# Fitting a nanobody to the helices of an HPt domain

How does a binder cover exposed leucine, methionine and aromatic side chains while also satisfying the polar groups among them? That is the problem posed by this mostly helical site on an HPt domain-containing protein from a Rhodospirillaceae bacterium.

Target sequence: MASEPGPAIDLDHLGIYTQGNRDLELELLTMFLPNAQGYVDAMAEQAEVVHDSEAWWMSAHSLKGVSLGVGAGQLAELAEAAELLRDGAAHRRQEQIAALRSALERVRRFVAELG

Starting nanobody: EVQLVESGGGLVQPGGSLRLSCTTSTSLSNINLLGWYRQAPGKQRELVASIVLSGKTAYADSMKGRFTISRDNARNTVFLEMNNLTTEDTAVYYCNALIFGGSSPGFDYWGQGTQVTVSS

Structure prediction before any mutation:
């Protein structure tokens, strides 16, 4: 394989705050997951019949920031791509939401296996 | 943008005590994790103590029993009480806040730091 996706969470990056303390890693990631889910759910609502491009961008931008912060690289990349879709075609935004949900589930499994 | 301002650092003799303060520009109820970190010259920044939104605390092993983190939600201030200081505690101490929600861009916020020097 030419490359594999990186880990769902870069624990070395998260180590800026945790220094490898597993209990602190779990507490931070357990707080992260519902916040990230909230941004994706908001974007899904905003991508339906009546699109609010500013609300879409704010949710994507916030998701990118927190994802970079905890080391969720795939989520951060997908959130950045979502920012660019604020004025794009509705079906592209819907496809992006599906990608974001898949990446978030990957993080959720990572966190479950960590604890 | 969230701002953090540390104070209370200074020069103290071995065996002495100091209390550091960190005042935040937002309500502490908006902050998921508050922490004190330190960095001595030539060393990596290390966790000293943290407190999560629920009030649960964590400490680095070497600080256990000597340092206490606490907060005053009404004054948007987090504290680090340091007792029985040694020269190995000499460092710049930083306050950090992690925020997962809200309208502000960014994830983590750091103060400018306050110098603690333990010297005879």
């Amino acid at each position: 394989m030419a490359s594999e996706p990186g880990p769902a969470i870069d624990l070395d990056h998260l180590g800026i705050y945790t220094q490898g303390n597993r209990d602190l890693e779990l507490e931070l990631l357990t707080m992260f997951l519902p916040n990230a889910q909230g941004y994706v759910d908001a974007m899904a609502e905003q991508a339906e019949v009546v699109h609010d491009s500013e609300a879409w961008w704010m949710s994507a931008h916030s998701l990118k920031g927190v994802s970079l912060g905890v080391g969720a690289g795939q989520l951060a990349e997908l959130a950045e791509a979502a920012e660019l879709l604020r004025d794009g075609a509705a079906h592209r935004r819907q496809e992006q939401i599906a990608a974001l949900r898949s990446a978030l589930e990957r993080v959720r499994r990572f966190v479950a296996e960590l604890g | 943008e969230v701002q953090l301002v540390e104070s209370g650092g200074g020069l103290v003799q071995p065996g002495g005590s100091l209390r550091l303060s960190c005042t935040t520009s937002t309500s502490l109820s908006n902050i998921n994790l508050l922490g004190w970190y330190r960095q001595a010259p030539g060393k990596q920044r290390e966790l000293v103590a943290s407190i999560v939104l629920s009030g649960k605390t964590a400490y680095a092993d070497s600080m256990k029993g000597r340092f206490t983190i606490s907060r005053d939600n009404a004054r948007n201030t987090v504290f680090l009480e340091m007792n029985n200081l040694t020269t190995e505690d000499t460092a710049v101490y930083y306050c950090n806040a992690l925020i997962f929600g809200g309208s502000s861009p960014g994830f983590d916020y750091w103060g400018q730091g306050t110098q603690v020097t333990v010297s005879s």

All structures here are computed, and each outcome comes from comparing modelled interfaces, with nothing measured. Residues are numbered sequentially along each chain, without an antibody numbering scheme. Every change is made in the nanobody, and each variant is compared with the current lead, the best design so far.

## CDR3 and its supporting loops

Does I99→G with F100→Y do anything to binding?

Prediction: Yes, it weakens it. In CDR3, F100 sits against target L28, M31, F32, N35, V66 and V70. Tyrosine adds a hydrogen bond to the target L28 backbone but leaves M31 and N35, while the binder's L98 and F107 lose some packing. I99 only grazes the target, so glycine may act by loosening the loop, but neither change is isolated.

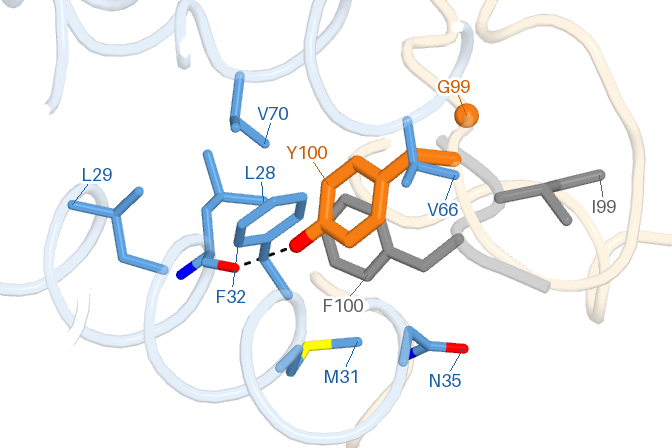
F100→Y and I99→G near target L28, M31 and F32, with old side chains gray, new ones orange and target residues blue. In every panel, a dashed line is a polar contact in that particular model; the text follows the consensus of the predictions, so the two can differ.

Is L98→F with S103→H an upgrade over the current lead?

Prediction: No, it is a downgrade. L98 rests on target Y17 and L28, whereas phenylalanine meets target G69 instead. Position 103 only brushes target M58 either way, so a poor fit of the larger ring is the likelier cause.

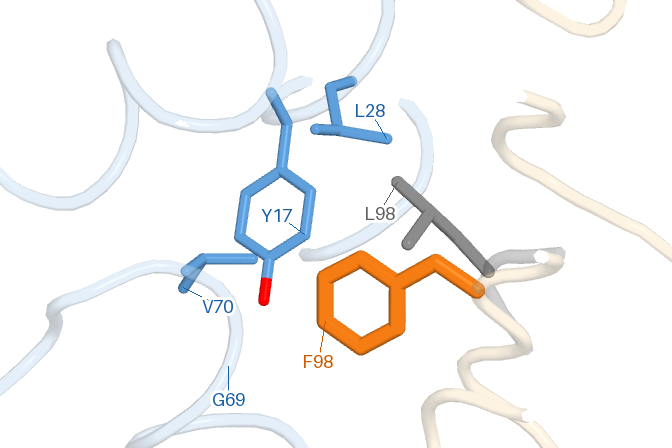
L98→F beside target Y17, L28, G69 and V70.

How does K56→P with F100→W look for binding?

Prediction: Poor; binding deteriorates. Proline removes the salt bridge from CDR2 to target E27. Tryptophan keeps most of the phenylalanine's partners but loses target N35, and the binder's Y37, L98 and F107 each give up some packing. Lost charge pairing, excess bulk or both could be responsible.

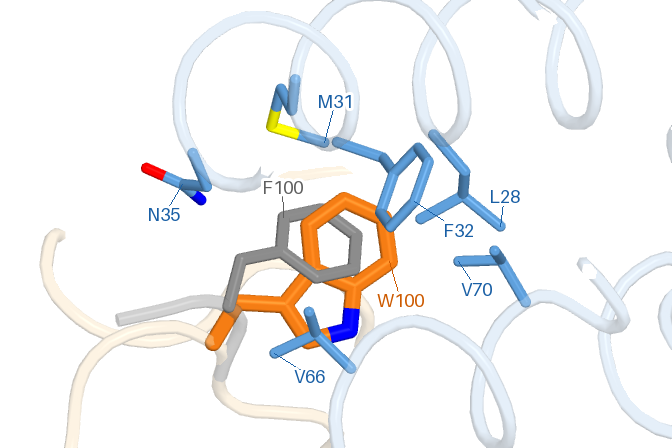
F100→W among target L28, M31, F32, N35, V66 and V70.

How does binding shift, if at all, with N32→F and F107→S?

Prediction: It shifts downward. In CDR1, the new phenylalanine extends its reach from target M31 to L28, F32 and V70. In CDR3, however, serine gives up the hold of F107 on target Y17, V66, G69 and V70. The added nonpolar contact apparently cannot replace what is removed.

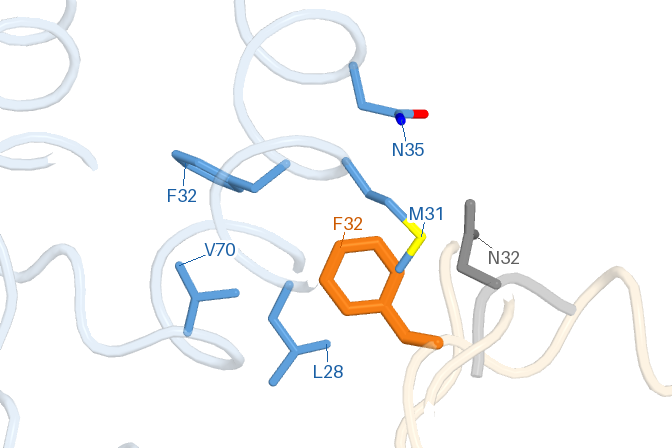
N32→F near target L28, M31, F32 and V70.

## The middle of CDR3

Would G102→F hurt the binder's grip?

Prediction: No, binding should hold steady. Glycine and phenylalanine both merely skim target Y39 and S62, so the ring seems to find nothing to bury itself against. The change is not kept.

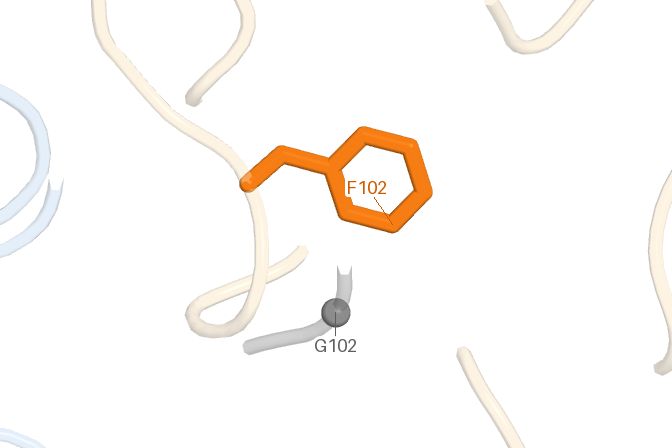
G102→F, with the old binder laid onto the new pose and no target residue close enough to draw.

Does G102→D with S103→N affect binding at all?

Prediction: Not really, it is neutral. Aspartate stays at the fringe of target Y39 and S62, and asparagine settles more closely on target M58 without evident benefit. The starting design remains the current lead.

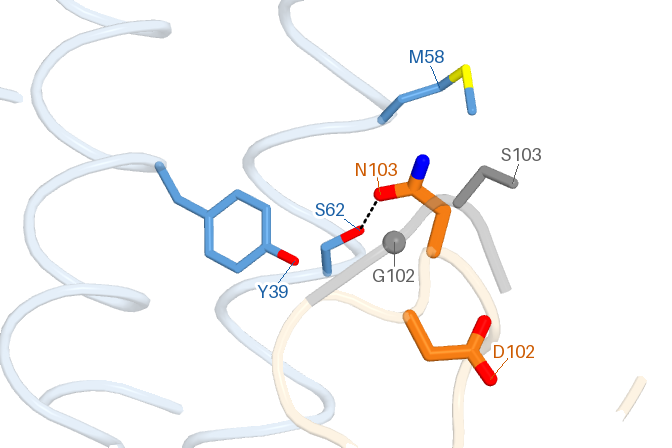
S103→N and G102→D near target Y39, M58 and S62.

Is S54→G with G101→S an upgrade?

Prediction: Yes, it is, and this variant becomes the current lead. Position 54 in CDR2 has no stable target contact before or after, and 101 only grazes target N35 and Y39. The neighbouring binder G102 gains a backbone hydrogen bond to target Y39, which suggests an indirect effect on loop shape from either change or both.

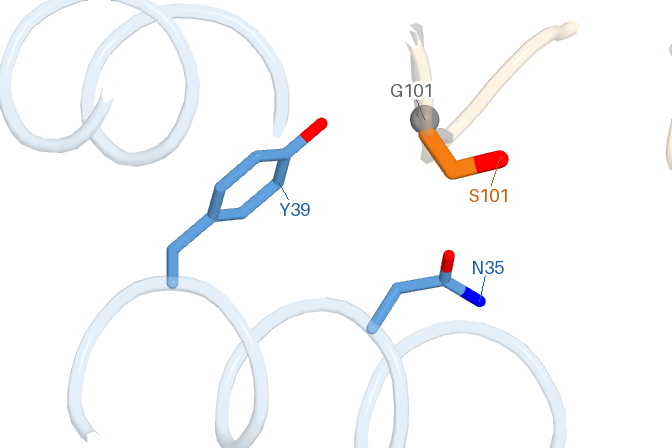
G101→S beside target N35 and Y39.

## The hydrophobic patch and its acidic edge

How does N96→I with F100→Q look?

Prediction: Very poor; binding deteriorates sharply. Isoleucine, at the base of CDR3, makes closer contact with target Y17. Glutamine forms hydrogen bonds with target L28 and N35 but abandons F32, V66 and V70. Polar bonds are probably a poor substitute for a ring covering this greasy surface.

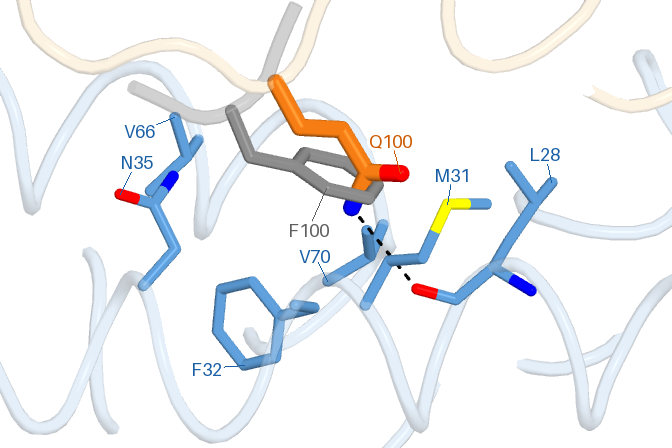
F100→Q among target L28, M31, F32, N35, V66 and V70.

Which way, if any, does binding shift with V52→K and K56→Y?

Prediction: It shifts downward. The salt bridge to target E27 moves within CDR2 from 56 to 52, the valine's contact with target M31 disappears, and tyrosine finds no steady partner. Keeping a charge pair seems insufficient when the packing around it is lost.

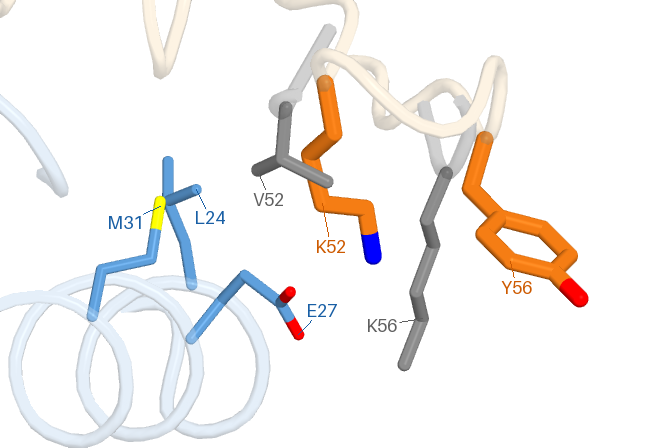
V52→K and K56→Y near target L24, E27 and M31.

## CDR3 along the target helices

Would P105→G hurt the grip on the target?

Prediction: No, it would improve it, and the change is carried forward. Proline grazes target H61, while glycine lies lightly along H61, S62 and G65. Binder S104 gains a backbone hydrogen bond to target H61, although framework L47 loses its bond to target Q19. Freed from proline's ring, the backbone may follow the helix more closely.

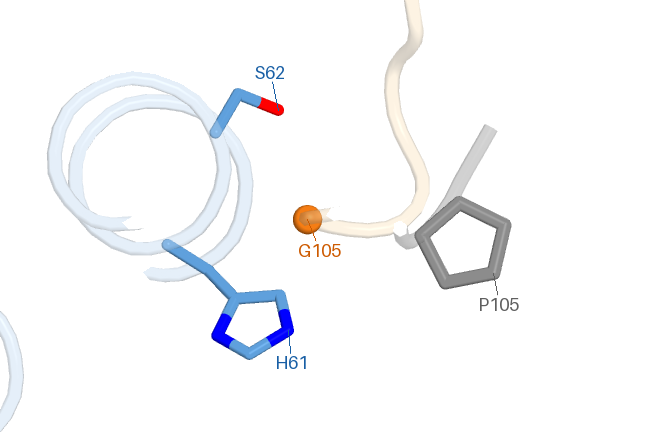
P105→G beside target H61 and S62.

Does S101→R with F107→I do anything to binding?

Prediction: Yes, it weakens it greatly. Arginine remains peripheral to target N35 and Y39, and isoleucine loses the ring's contacts with target Y17, V66, G69 and V70. Binder G102 also loses its backbone bonds to target Y39 and S62, so both packing and loop placement appear to suffer.

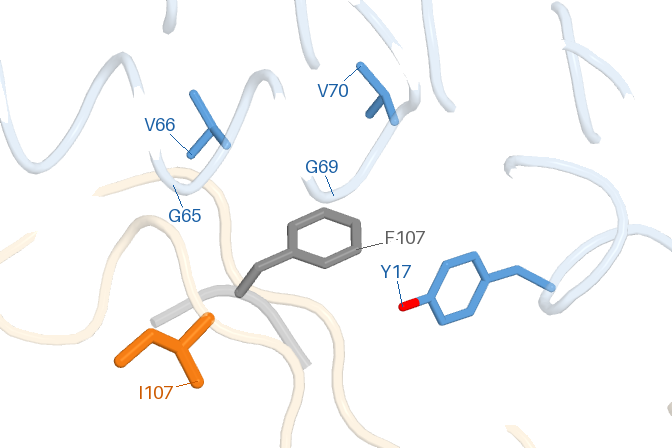
F107→I near target Y17, V66, G69 and V70.

Is G102→S with G105→P an upgrade over the current lead?

Prediction: No, it is a downgrade. Serine keeps the backbone bond to target S62 but not the one to Y39. With proline back, binder S104 loses its bond to target H61, consistent with this stretch needing flexibility.

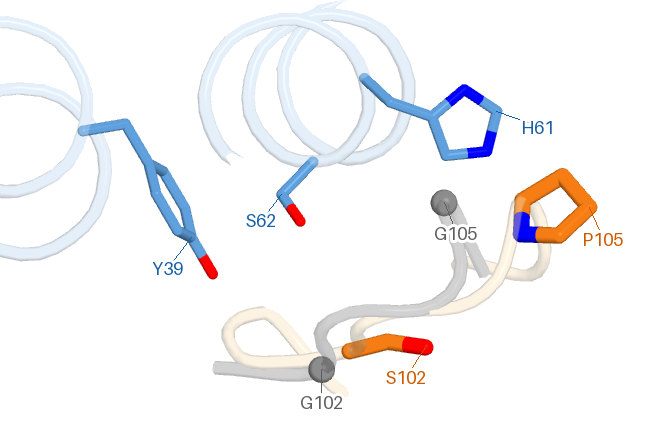
G102→S and G105→P near target Y39, H61 and S62.

How does F100→Y with S103→R look for binding?

Prediction: Promising: binding improves, and both changes join the current lead. Tyrosine trades packing on target L28 for a hydrogen bond to its backbone while retaining M31, F32, N35, V66 and V70. Arginine exchanges a backbone bond to target S62 for glancing contacts with Y39, M58, S59 and S62, and binder L47 regains its bond to target Q19. The same tyrosine fares worse alongside I99→G, so its value may depend on the surrounding loop, or arginine may supply the gain.

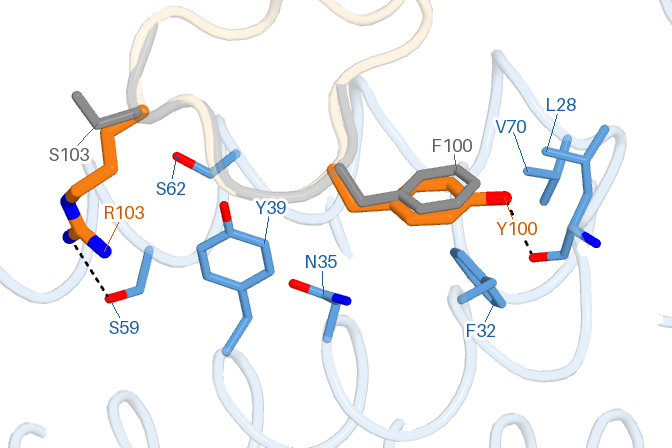
F100→Y and S103→R with target L28, F32, Y39, S59 and S62.

How does binding shift, if at all, with S101→L?

Prediction: It shifts downward. Leucine presses against target N35 and Y39, which serine only brushes, yet binder L47 loses its bond to target Q19. Bulk here may nudge the whole nanobody, though the contacts do not settle the cause.

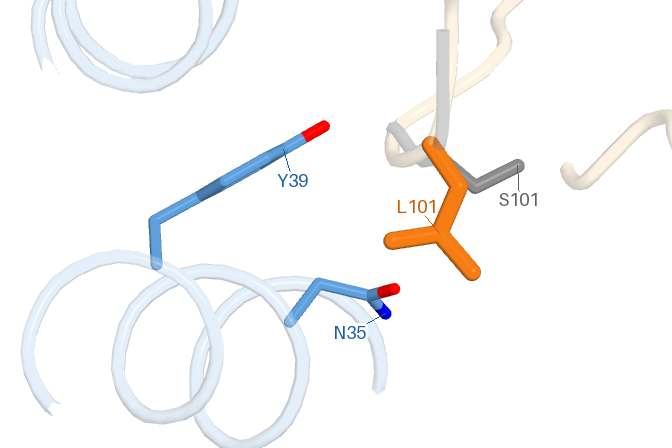
S101→L beside target N35 and Y39.

Would G105→P with F107→I hurt the binder's grip?

Prediction: Yes, it would weaken binding severely. Proline withdraws from target S62 and G65, and isoleucine reaches target V66 and G69 but misses Y17 and V70. A branched side chain probably cannot span the surface that the ring covers, and a stiffer loop may add to the cost.

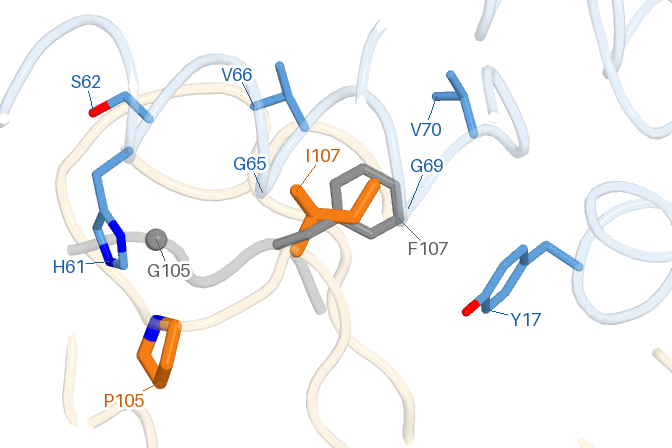
F107→I and G105→P near target Y17, H61, V66 and V70.

## The CDR1 flank

Does L33→I do anything to binding?

Prediction: Not really, it is neutral, and the change is not kept. Isoleucine retains target L28 and swaps L24 for M31, while binder S50 picks up target L24. The nonpolar contact seems simply to be redistributed.

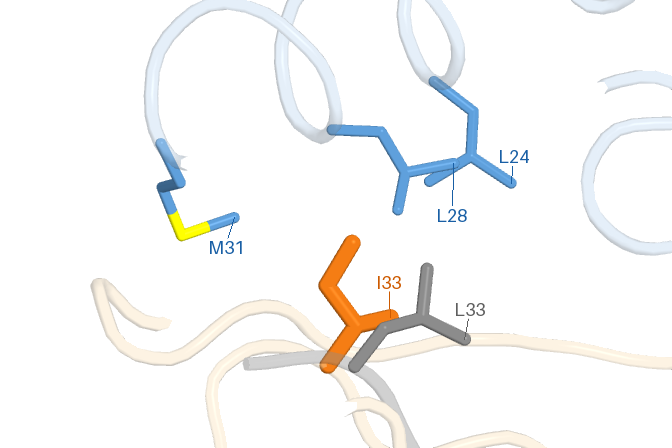
L33→I beside target L24, L28 and M31.

## The whole interface

The best design carries S54→G, F100→Y, G101→S, S103→R and P105→G. It is predicted to bind far better than the starting nanobody, with a confidently modelled interface.

Final sequence: EVQLVESGGGLVQPGGSLRLSCTTSTSLSNINLLGWYRQAPGKQRELVASIVLGGKTAYADSMKGRFTISRDNARNTVFLEMNNLTTEDTAVYYCNALIYSGRSGGFDYWGQGTQVTVSS

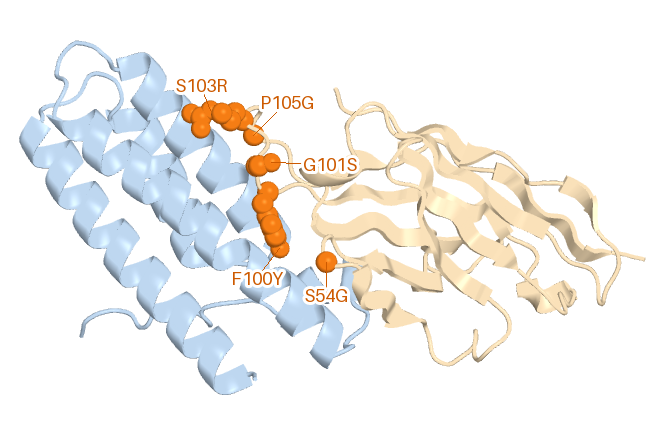
The final complex, with the target pale blue, the binder pale orange and side chains that differ from the start as orange spheres.

What does this target want from a binder?

The predictions favor two aromatic anchors in CDR3: phenylalanine or tyrosine at 100, over target M31, F32, V66 and V70, and phenylalanine at 107, spanning target Y17, V66, G69 and V70. Variants with glutamine or tryptophan at 100, or serine or isoleucine at 107, all fare worse, although each includes a second change.

Around these anchors, the favored design has aliphatic side chains at 33, 52 and 98, and a lysine at 56 paired with target E27. Binder Y37 and D108 hydrogen-bond to target Y17, and binder L47 to target Q19, though no variant tests these positions.

Between the anchors, the predictions favor a small residue at 101 and glycine at 105, with the loop backbone bonding to target Y39 and H61. Position 102 tolerates substitution in the starting loop, but glycine looks safer once its bond to target Y39 forms. The models argue against bulk at 98 or 101, proline at 105, and giving up an aromatic anchor for extra contacts elsewhere.